# Shaping a nanobody against an AsnC/Lrp ligand binding domain

The target was an AsnC/Lrp ligand binding domain-containing transcription regulator from Candidatus Heimdallarchaeota archaeon LC_3.

Target sequence: MSAGAFVLINSEVGKEQEILVKLRDIPHVVESFAVYGVYDLVIRLEADDLDTLKSVISKNIRTVEFIEKTFTMIIES

Starting nanobody (VHH): EVQLVESGGGLVQPGGSLRLSCAASGFTYDNYIDSWVRQAPGKGLEWIGVILEGGLIFYNPSLKSLVTISRDNSKNTLYLQMNSLRAEDTATYYCARVNPETPEVVTLSELIWGQGTTVTVSS

In silico complex, binder last:
């Protein structure tokens, strides 16, 4: 695995568990958690290359219902 | 002016331990996302771990048994404890902080970086 990312997520109030269930089924999502603080959820992704990683984030993650805002940190330069 | 300054690097024998510090100054925000990253000579950047605003920590799985990250917000200081060090842990160690004005997607190179502190593990 040569590329990784963290996606920090704010959700509609009360929808955190519904979003987590959906996120677990998405390819390349390797960890997902409800969290405390400014964000509601965190997921970690791994992929073979950066283009795959960006595609999953834009097409499969940011499109999940009840997500209000995301912040993505890519950990591969 | 924002600044991150790493310290605590040096020469250590294999099997030894070392605690690195990252002093932060000049930041006007309260909720930080901070990382430790290292670069061995002639190698690319290797992410060590990230600590989120609420204090939750995620580690690179390959390094998880060797390192512990902590943050003391009252001192504006991030820490990296390293144990059972090996020659392959020889690297320059950097702390990095998310710029709060960054776009929704950032890479490691777009963070605010310290200058680094060098750790050499050698007999």
């Amino acid at each position: 695995m040569s590329a990784g990312a963290f996606v920090l997520i704010n959700s509609e109030v009360g929808k955190e568990q519904e979003i987590l269930v959906k996120l677990r089924d998405i390819p390349h999502v390797v960890e997902s958690f409800a969290v405390y603080g400014v964000y509601d959820l965190v997921i970690r992704l791994e992929a073979d290359d950066l283009d795959t990683l960006k595609s999953v984030i834009s097409k499969n993650i940011r499109t999940v219902e009840f997500i209000e805002k995301t912040f993505t940190m890519i950990i591969e330069s | 002016e924002v600044q991150l300054v790493e310290s605590g690097g040096g020469l250590v024998q294999p099997g030894g331990s070392l605690r690195l510090s990252c002093a932060a100054s000049g930041f006007t925000y309260d909720n930080y996302i901070d990382s430790w990253v290292r670069q061995a000579p002639g190698k690319g950047l290797e992410w060590i771990g990230v600590i989120l605003e609420g204090g939750l920590i995620f580690y690179n799985p390959s390094l998880k048994s060797l390192v512990t990250i902590s943050r003391d917000n009252s001192k504006n200081t991030l820490y990296l404890q390293m144990n059972s060090l090996r020659a392959e842990d020889t690297a320059t160690y950097y702390c990095a902080r998310v710029n709060p004005e960054t776009p929704e997607v950032v890479t490691l190179s777009e963070l605010i970086w310290g200058q680094g502190t060098t750790v050499t593990v050698s007999s």

Residues are numbered sequentially along each chain, without an antibody numbering scheme. All structures and outcomes were computed, and none was confirmed by experiment.

The site lay mainly on the target's β-strands. Binder W47, V50, L52 and F58, from the framework and CDR2, covered a hydrophobic patch formed by target F6, L8, F33, V42, M73 and I75, while binder I33 and V98 met target F71. CDR3 residues E104, V106 and L108 ran alongside a target strand, making backbone hydrogen bonds to its T72 and I74. Binder E104 also formed a salt bridge with target R62.

Each step mutated the parent, meaning the best binder up to that point, and was judged against it.

## CDR2 and the hydrophobic patch

In step 1, the model output for L52K was impaired binding. The parent's leucine rested against target L8, whereas the variant could not be placed reliably on the target. A plausible reason was the cost of taking a charged lysine out of water and setting it against a nonpolar surface.

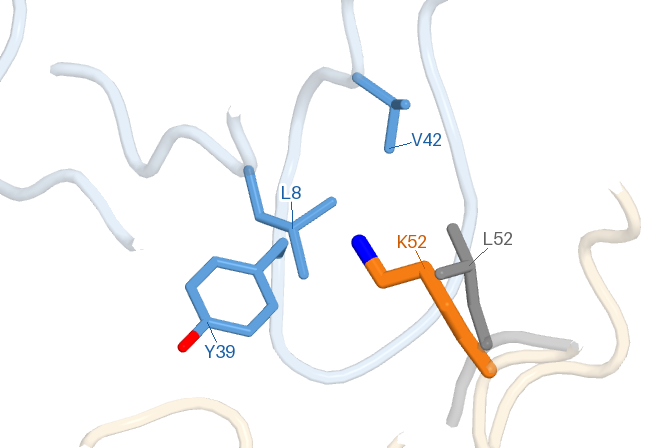
L52K laid onto the parent's pose, with the old side chain in gray, the new one in orange, and target L8, Y39 and V42 in blue. The close-ups each come from a single predicted structure, whose polar contacts are dashed; some don't hold up in repeat predictions, and the text doesn't count them.

In step 2, predicted affinity following L52A/V98Y turned out lower. Alanine may have been too short to reach target L8, and tyrosine too bulky for the space where CDR3's V98 met target F71. With no dependable structure and both mutations made together, the loss could not be assigned to either.

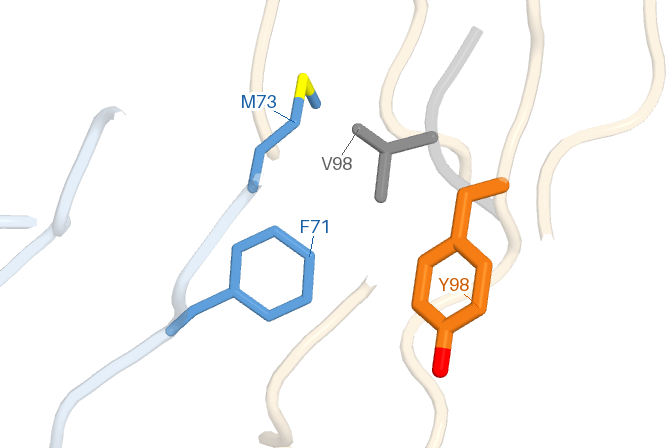
V98Y with target F71 and M73.

Step 3, L52R, was likely a setback. Arginine replaced the leucine that lay against target L8, and again no clear binding arrangement emerged. Together with the lysine result, this suggested that a long, positively charged side chain was ill suited to the patch.

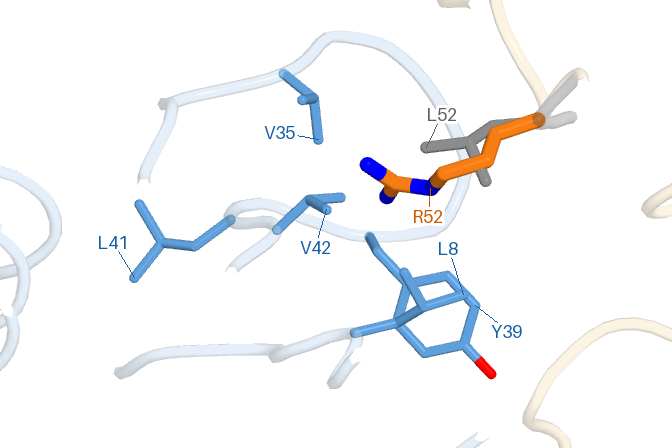
L52R laid onto the parent's pose, with target L8, V35, Y39, L41 and V42.

Once F58Y was made in step 4, the binder was expected to grip the target about as tightly as the parent did. Phenylalanine had contacted target F6, F33 and V42. Tyrosine kept F6 but exchanged the others for packing and a hydrogen bond with target R44. Other contacts shifted too: binder L52 moved from target L8 to F6, and binder P61 left target R44. Gains and losses apparently balanced, and the parent was retained.

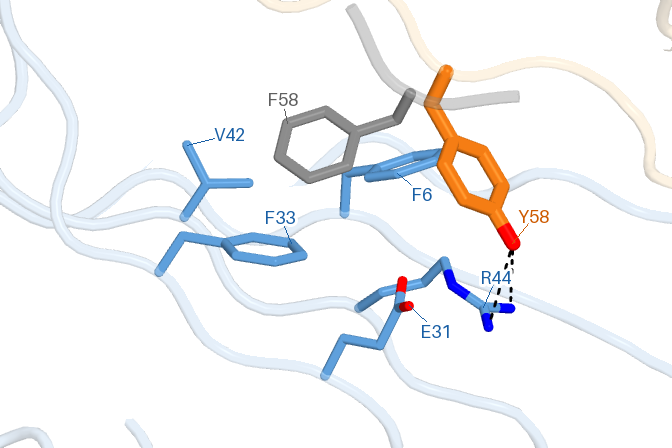
F58Y with target F6, E31, F33, V42 and R44.

## The loops near target M73 and V38

In step 5, L111I rendered the binder less potent in predicted binding. This CDR3 leucine only grazed target M73, so its contacts did little to explain why the variant lacked a reliable pose. Isoleucine branches closer to the backbone and may have disturbed the loop's shape.

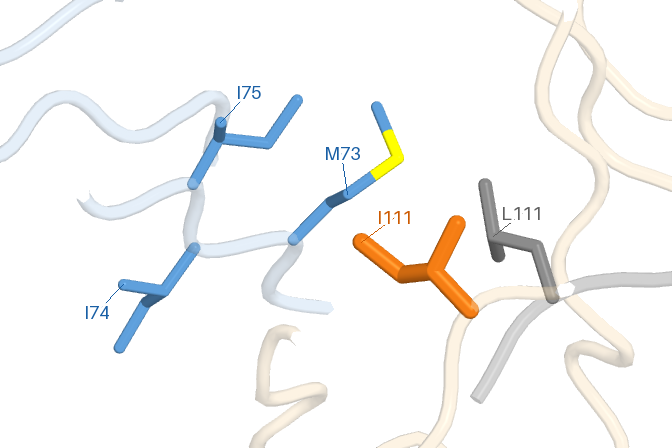
L111I with target M73, I74 and I75.

For step 6, E53Y/V98D, the model indicated impaired binding. In the parent, E53 in CDR2 lay against target V38 and V98 against target F71, but the variant's placement was uncertain. A carboxylate beside the F71 ring could have been costly, although the larger residue at position 53 could also have been responsible.

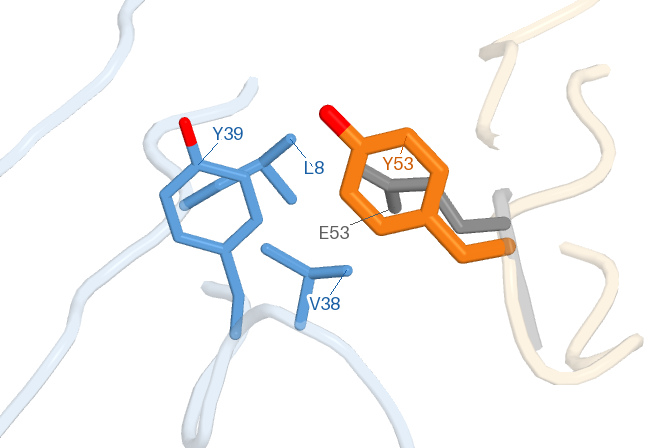
E53Y with target L8, V38 and Y39.

In step 7, computed affinity following E53P turned out far higher. Proline kept the contact with target V38. Elsewhere, binder I33 gained contact with target M73, binder F58 with target E31, and binder P100 with target Y39, while binder L56 and V105 lost target V35 and I74, respectively. Proline restricts the backbone and carries no charge, so it may have steadied CDR2 while offering V38 a more suitable neighbor. This variant became the parent.

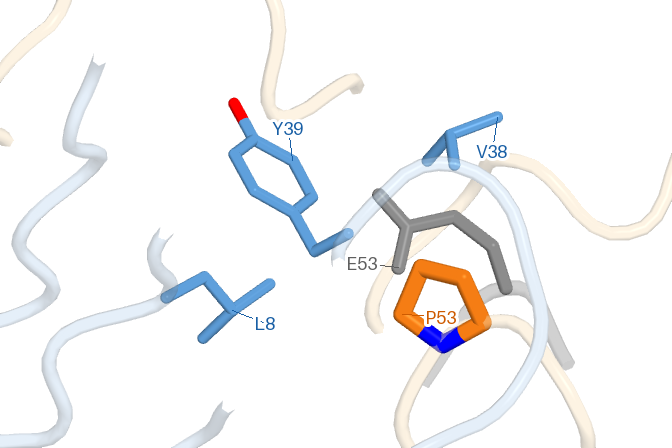
E53P with target L8, V38 and Y39.

## CDR3 along the target strand and beside Y39

Step 8, L108V, was likely a change for the worse. Valine preserved both the backbone hydrogen bond to target I74 and the packing against target I75, but nearby binder L111 lost its contact with target M73. The shorter, β-branched side chain perhaps altered how this end of the loop sat.

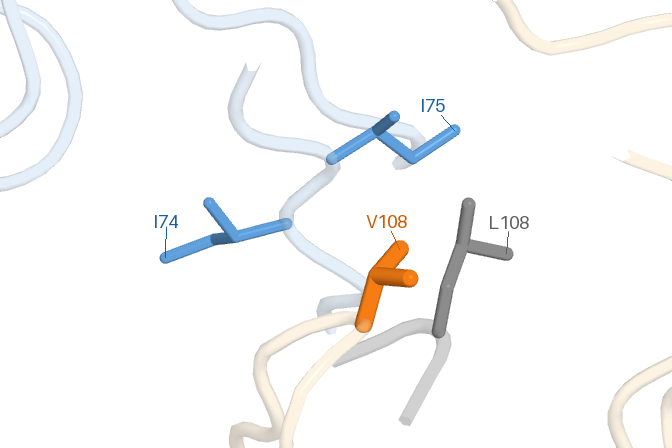
L108V with target I74 and I75.

With V98L/L108F in place at step 9, the binder was predicted to hold the target far more loosely than the parent did. L98 still met target F71, and F108 kept target I74 and I75 while adding M73. Binder P100, however, lost contact with F71. The larger side chains may have displaced the loop, although their separate effects were unresolved. An added contact did not guarantee a better fit.

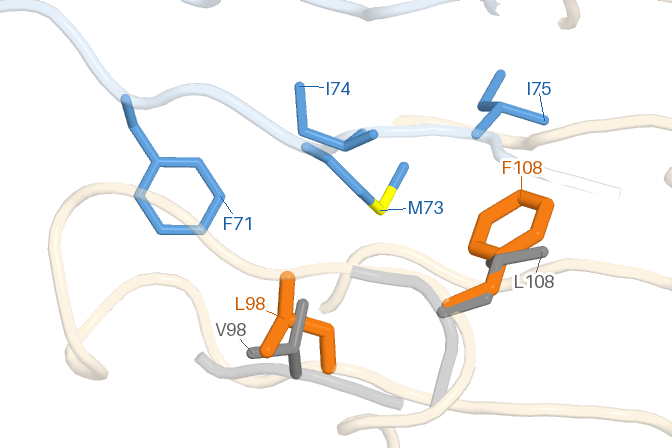
V98L/L108F with target F71, M73, I74 and I75.

In step 10, E101R made the nanobody a more potent binder in the prediction. Glutamate had brushed target F71, and arginine made similarly faint contact with target Y39. No new salt bridge appeared, and these marginal contacts did not explain the gain. E101R was carried forward alongside E53P.

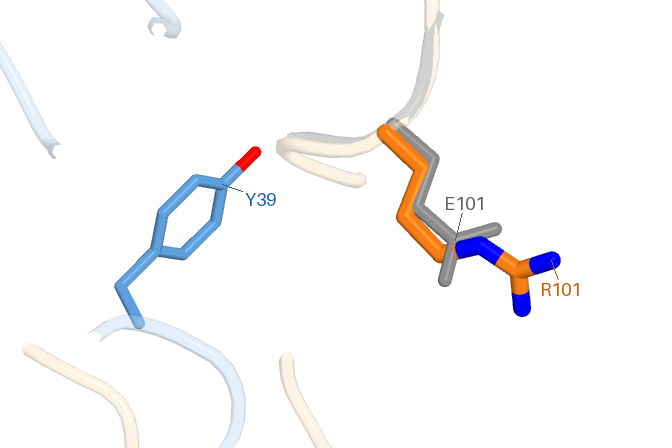
E101R with target Y39.

The model output for V98I, step 11, was weaker binding. Valine had rested on target F71, but isoleucine made no consistent target contact despite being larger. Binder W47 also lost target E76, while binder F58 gained target R44. Because this mutation was made alone, it gave the clearest indication that position 98 had little tolerance for extra bulk.

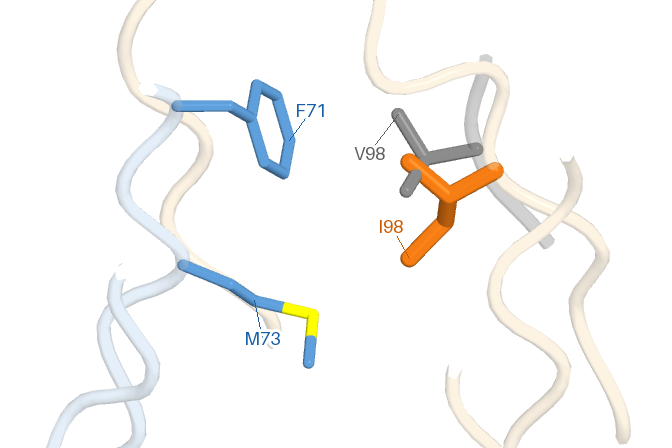
V98I with target F71 and M73.

In step 12, predicted affinity after R101L came out lower. A glancing contact with target Y39 gave way to an equally light one with target K69. This peripheral position may have suited a polar side chain better than a hydrophobic one, and arginine stayed.

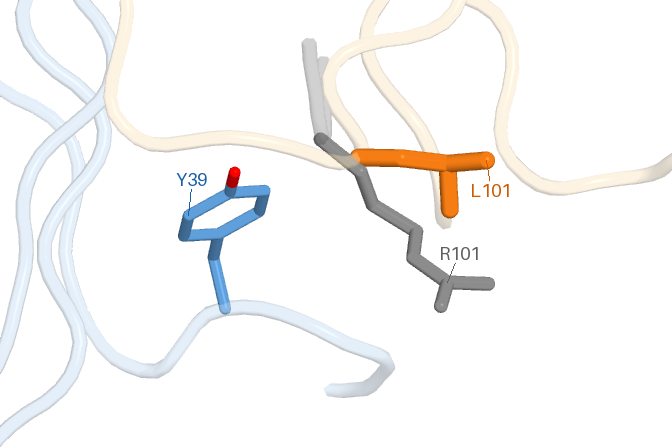
R101L with target Y39.

## The rim of the interface

Step 13, Y29W/P103S, was likely an improvement. In CDR1, Y29 had just reached target V38, whereas tryptophan had no lasting contact. In CDR3, serine skimmed target F71 much as proline had. Relative to the parent, binder L52 gained packing with target L8, binder L56 lost target F33, and binder P100 lost a backbone hydrogen bond to target Y39. The benefit may have been indirect and could not be credited to either mutation alone. Both entered the parent.

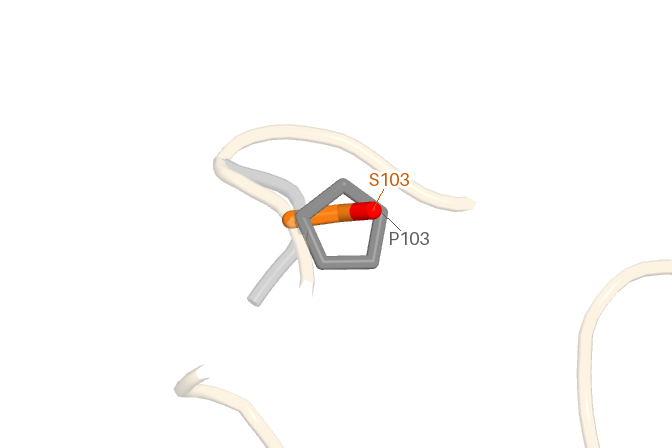
Close-up of P103S in the binder.

Once T102E was made in step 14, the modelled grip on the target was about as tight as the parent's. Neither threonine nor glutamate engaged the target consistently from this CDR3 position, which probably explained why the added charge mattered little. The parent kept T102.

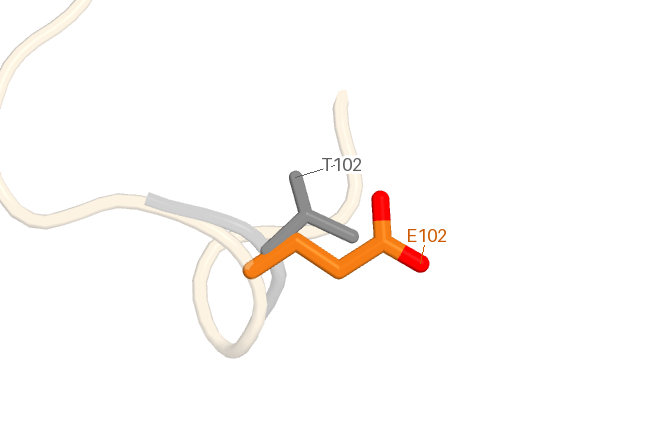
Close-up of T102E in the binder.

## CDR2 over target F6 and V42

In step 15, F58L left the binder neither more nor less potent in predicted binding. Leucine retained target F6, F33 and V42 but lost E31. Meanwhile, binder W47 gained a hydrogen bond to target E76, and binder L56 reached target F33. An aromatic ring thus seemed dispensable as long as hydrophobic bulk remained. The mutation was not carried forward.

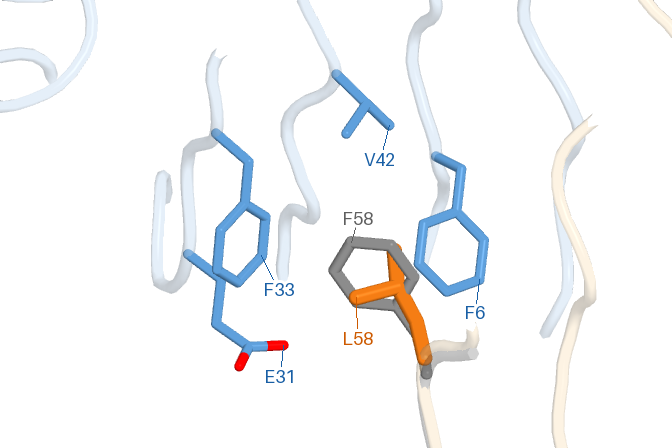
F58L with target F6, E31, F33 and V42.

In step 16, computed affinity following L52F/R101D was essentially unchanged. Phenylalanine kept the leucine's contacts with target L8 and V42 and added F6. Aspartate formed a salt bridge with target K69, whereas this parent's arginine had no stable partner. The mutations could have been individually neutral or could have offset each other, so a need for positive charge at position 101 was not established. The parent was retained.

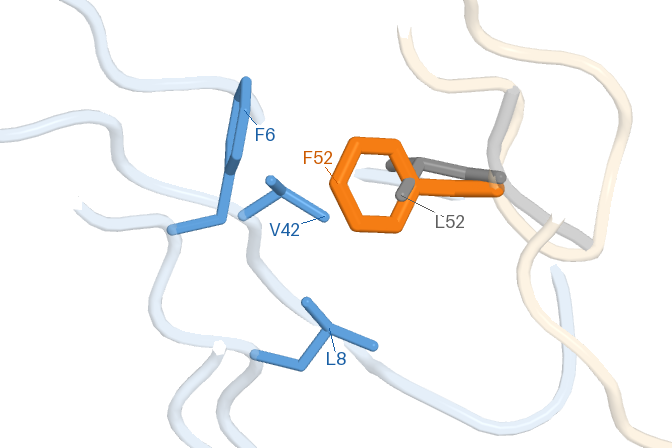
L52F with target F6, L8 and V42.

## The whole interface

The best design was the variant from step 13, carrying Y29W/E53P/E101R/P103S. Its predicted binding was far better than that of the starting nanobody, and its interface was modelled with moderate confidence.

Final sequence: EVQLVESGGGLVQPGGSLRLSCAASGFTWDNYIDSWVRQAPGKGLEWIGVILPGGLIFYNPSLKSLVTISRDNSKNTLYLQMNSLRAEDTATYYCARVNPRTSEVVTLSELIWGQGTTVTVSS

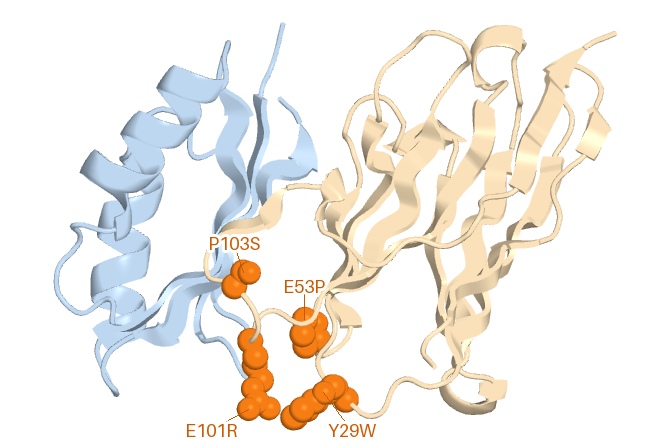
The final complex, with the target in pale blue, the binder in pale orange, and the side chains of Y29W/E53P/E101R/P103S as orange spheres.

The predictions favored a binder that covered the target's strands with hydrophobic side chains and paired with one strand through its backbone. Binder I33, W47, V50, L52 and F58 supplied the cover over target F6, L8, V42 and M73. Binder E104, V106 and L108 supplied the pairing with target T72 and I74, supported by the salt bridge from E104 to target R62. Several of these positions were never varied, so their importance was inferred from contacts alone.

Among the binder positions tested, the predictions favored proline at 53 against target V38, compact valine at 98 against target F71, and leucine at 108 and 111. Position 52 appeared to need a sizable nonpolar residue, while 58 accepted phenylalanine, tyrosine or leucine. At the rim, arginine was preferred to glutamate or leucine at 101, and W29 and S103 were favored as a pair. The changes to avoid were positive charge at 52, β-branched replacements at 108 and 111, and extra bulk at 98.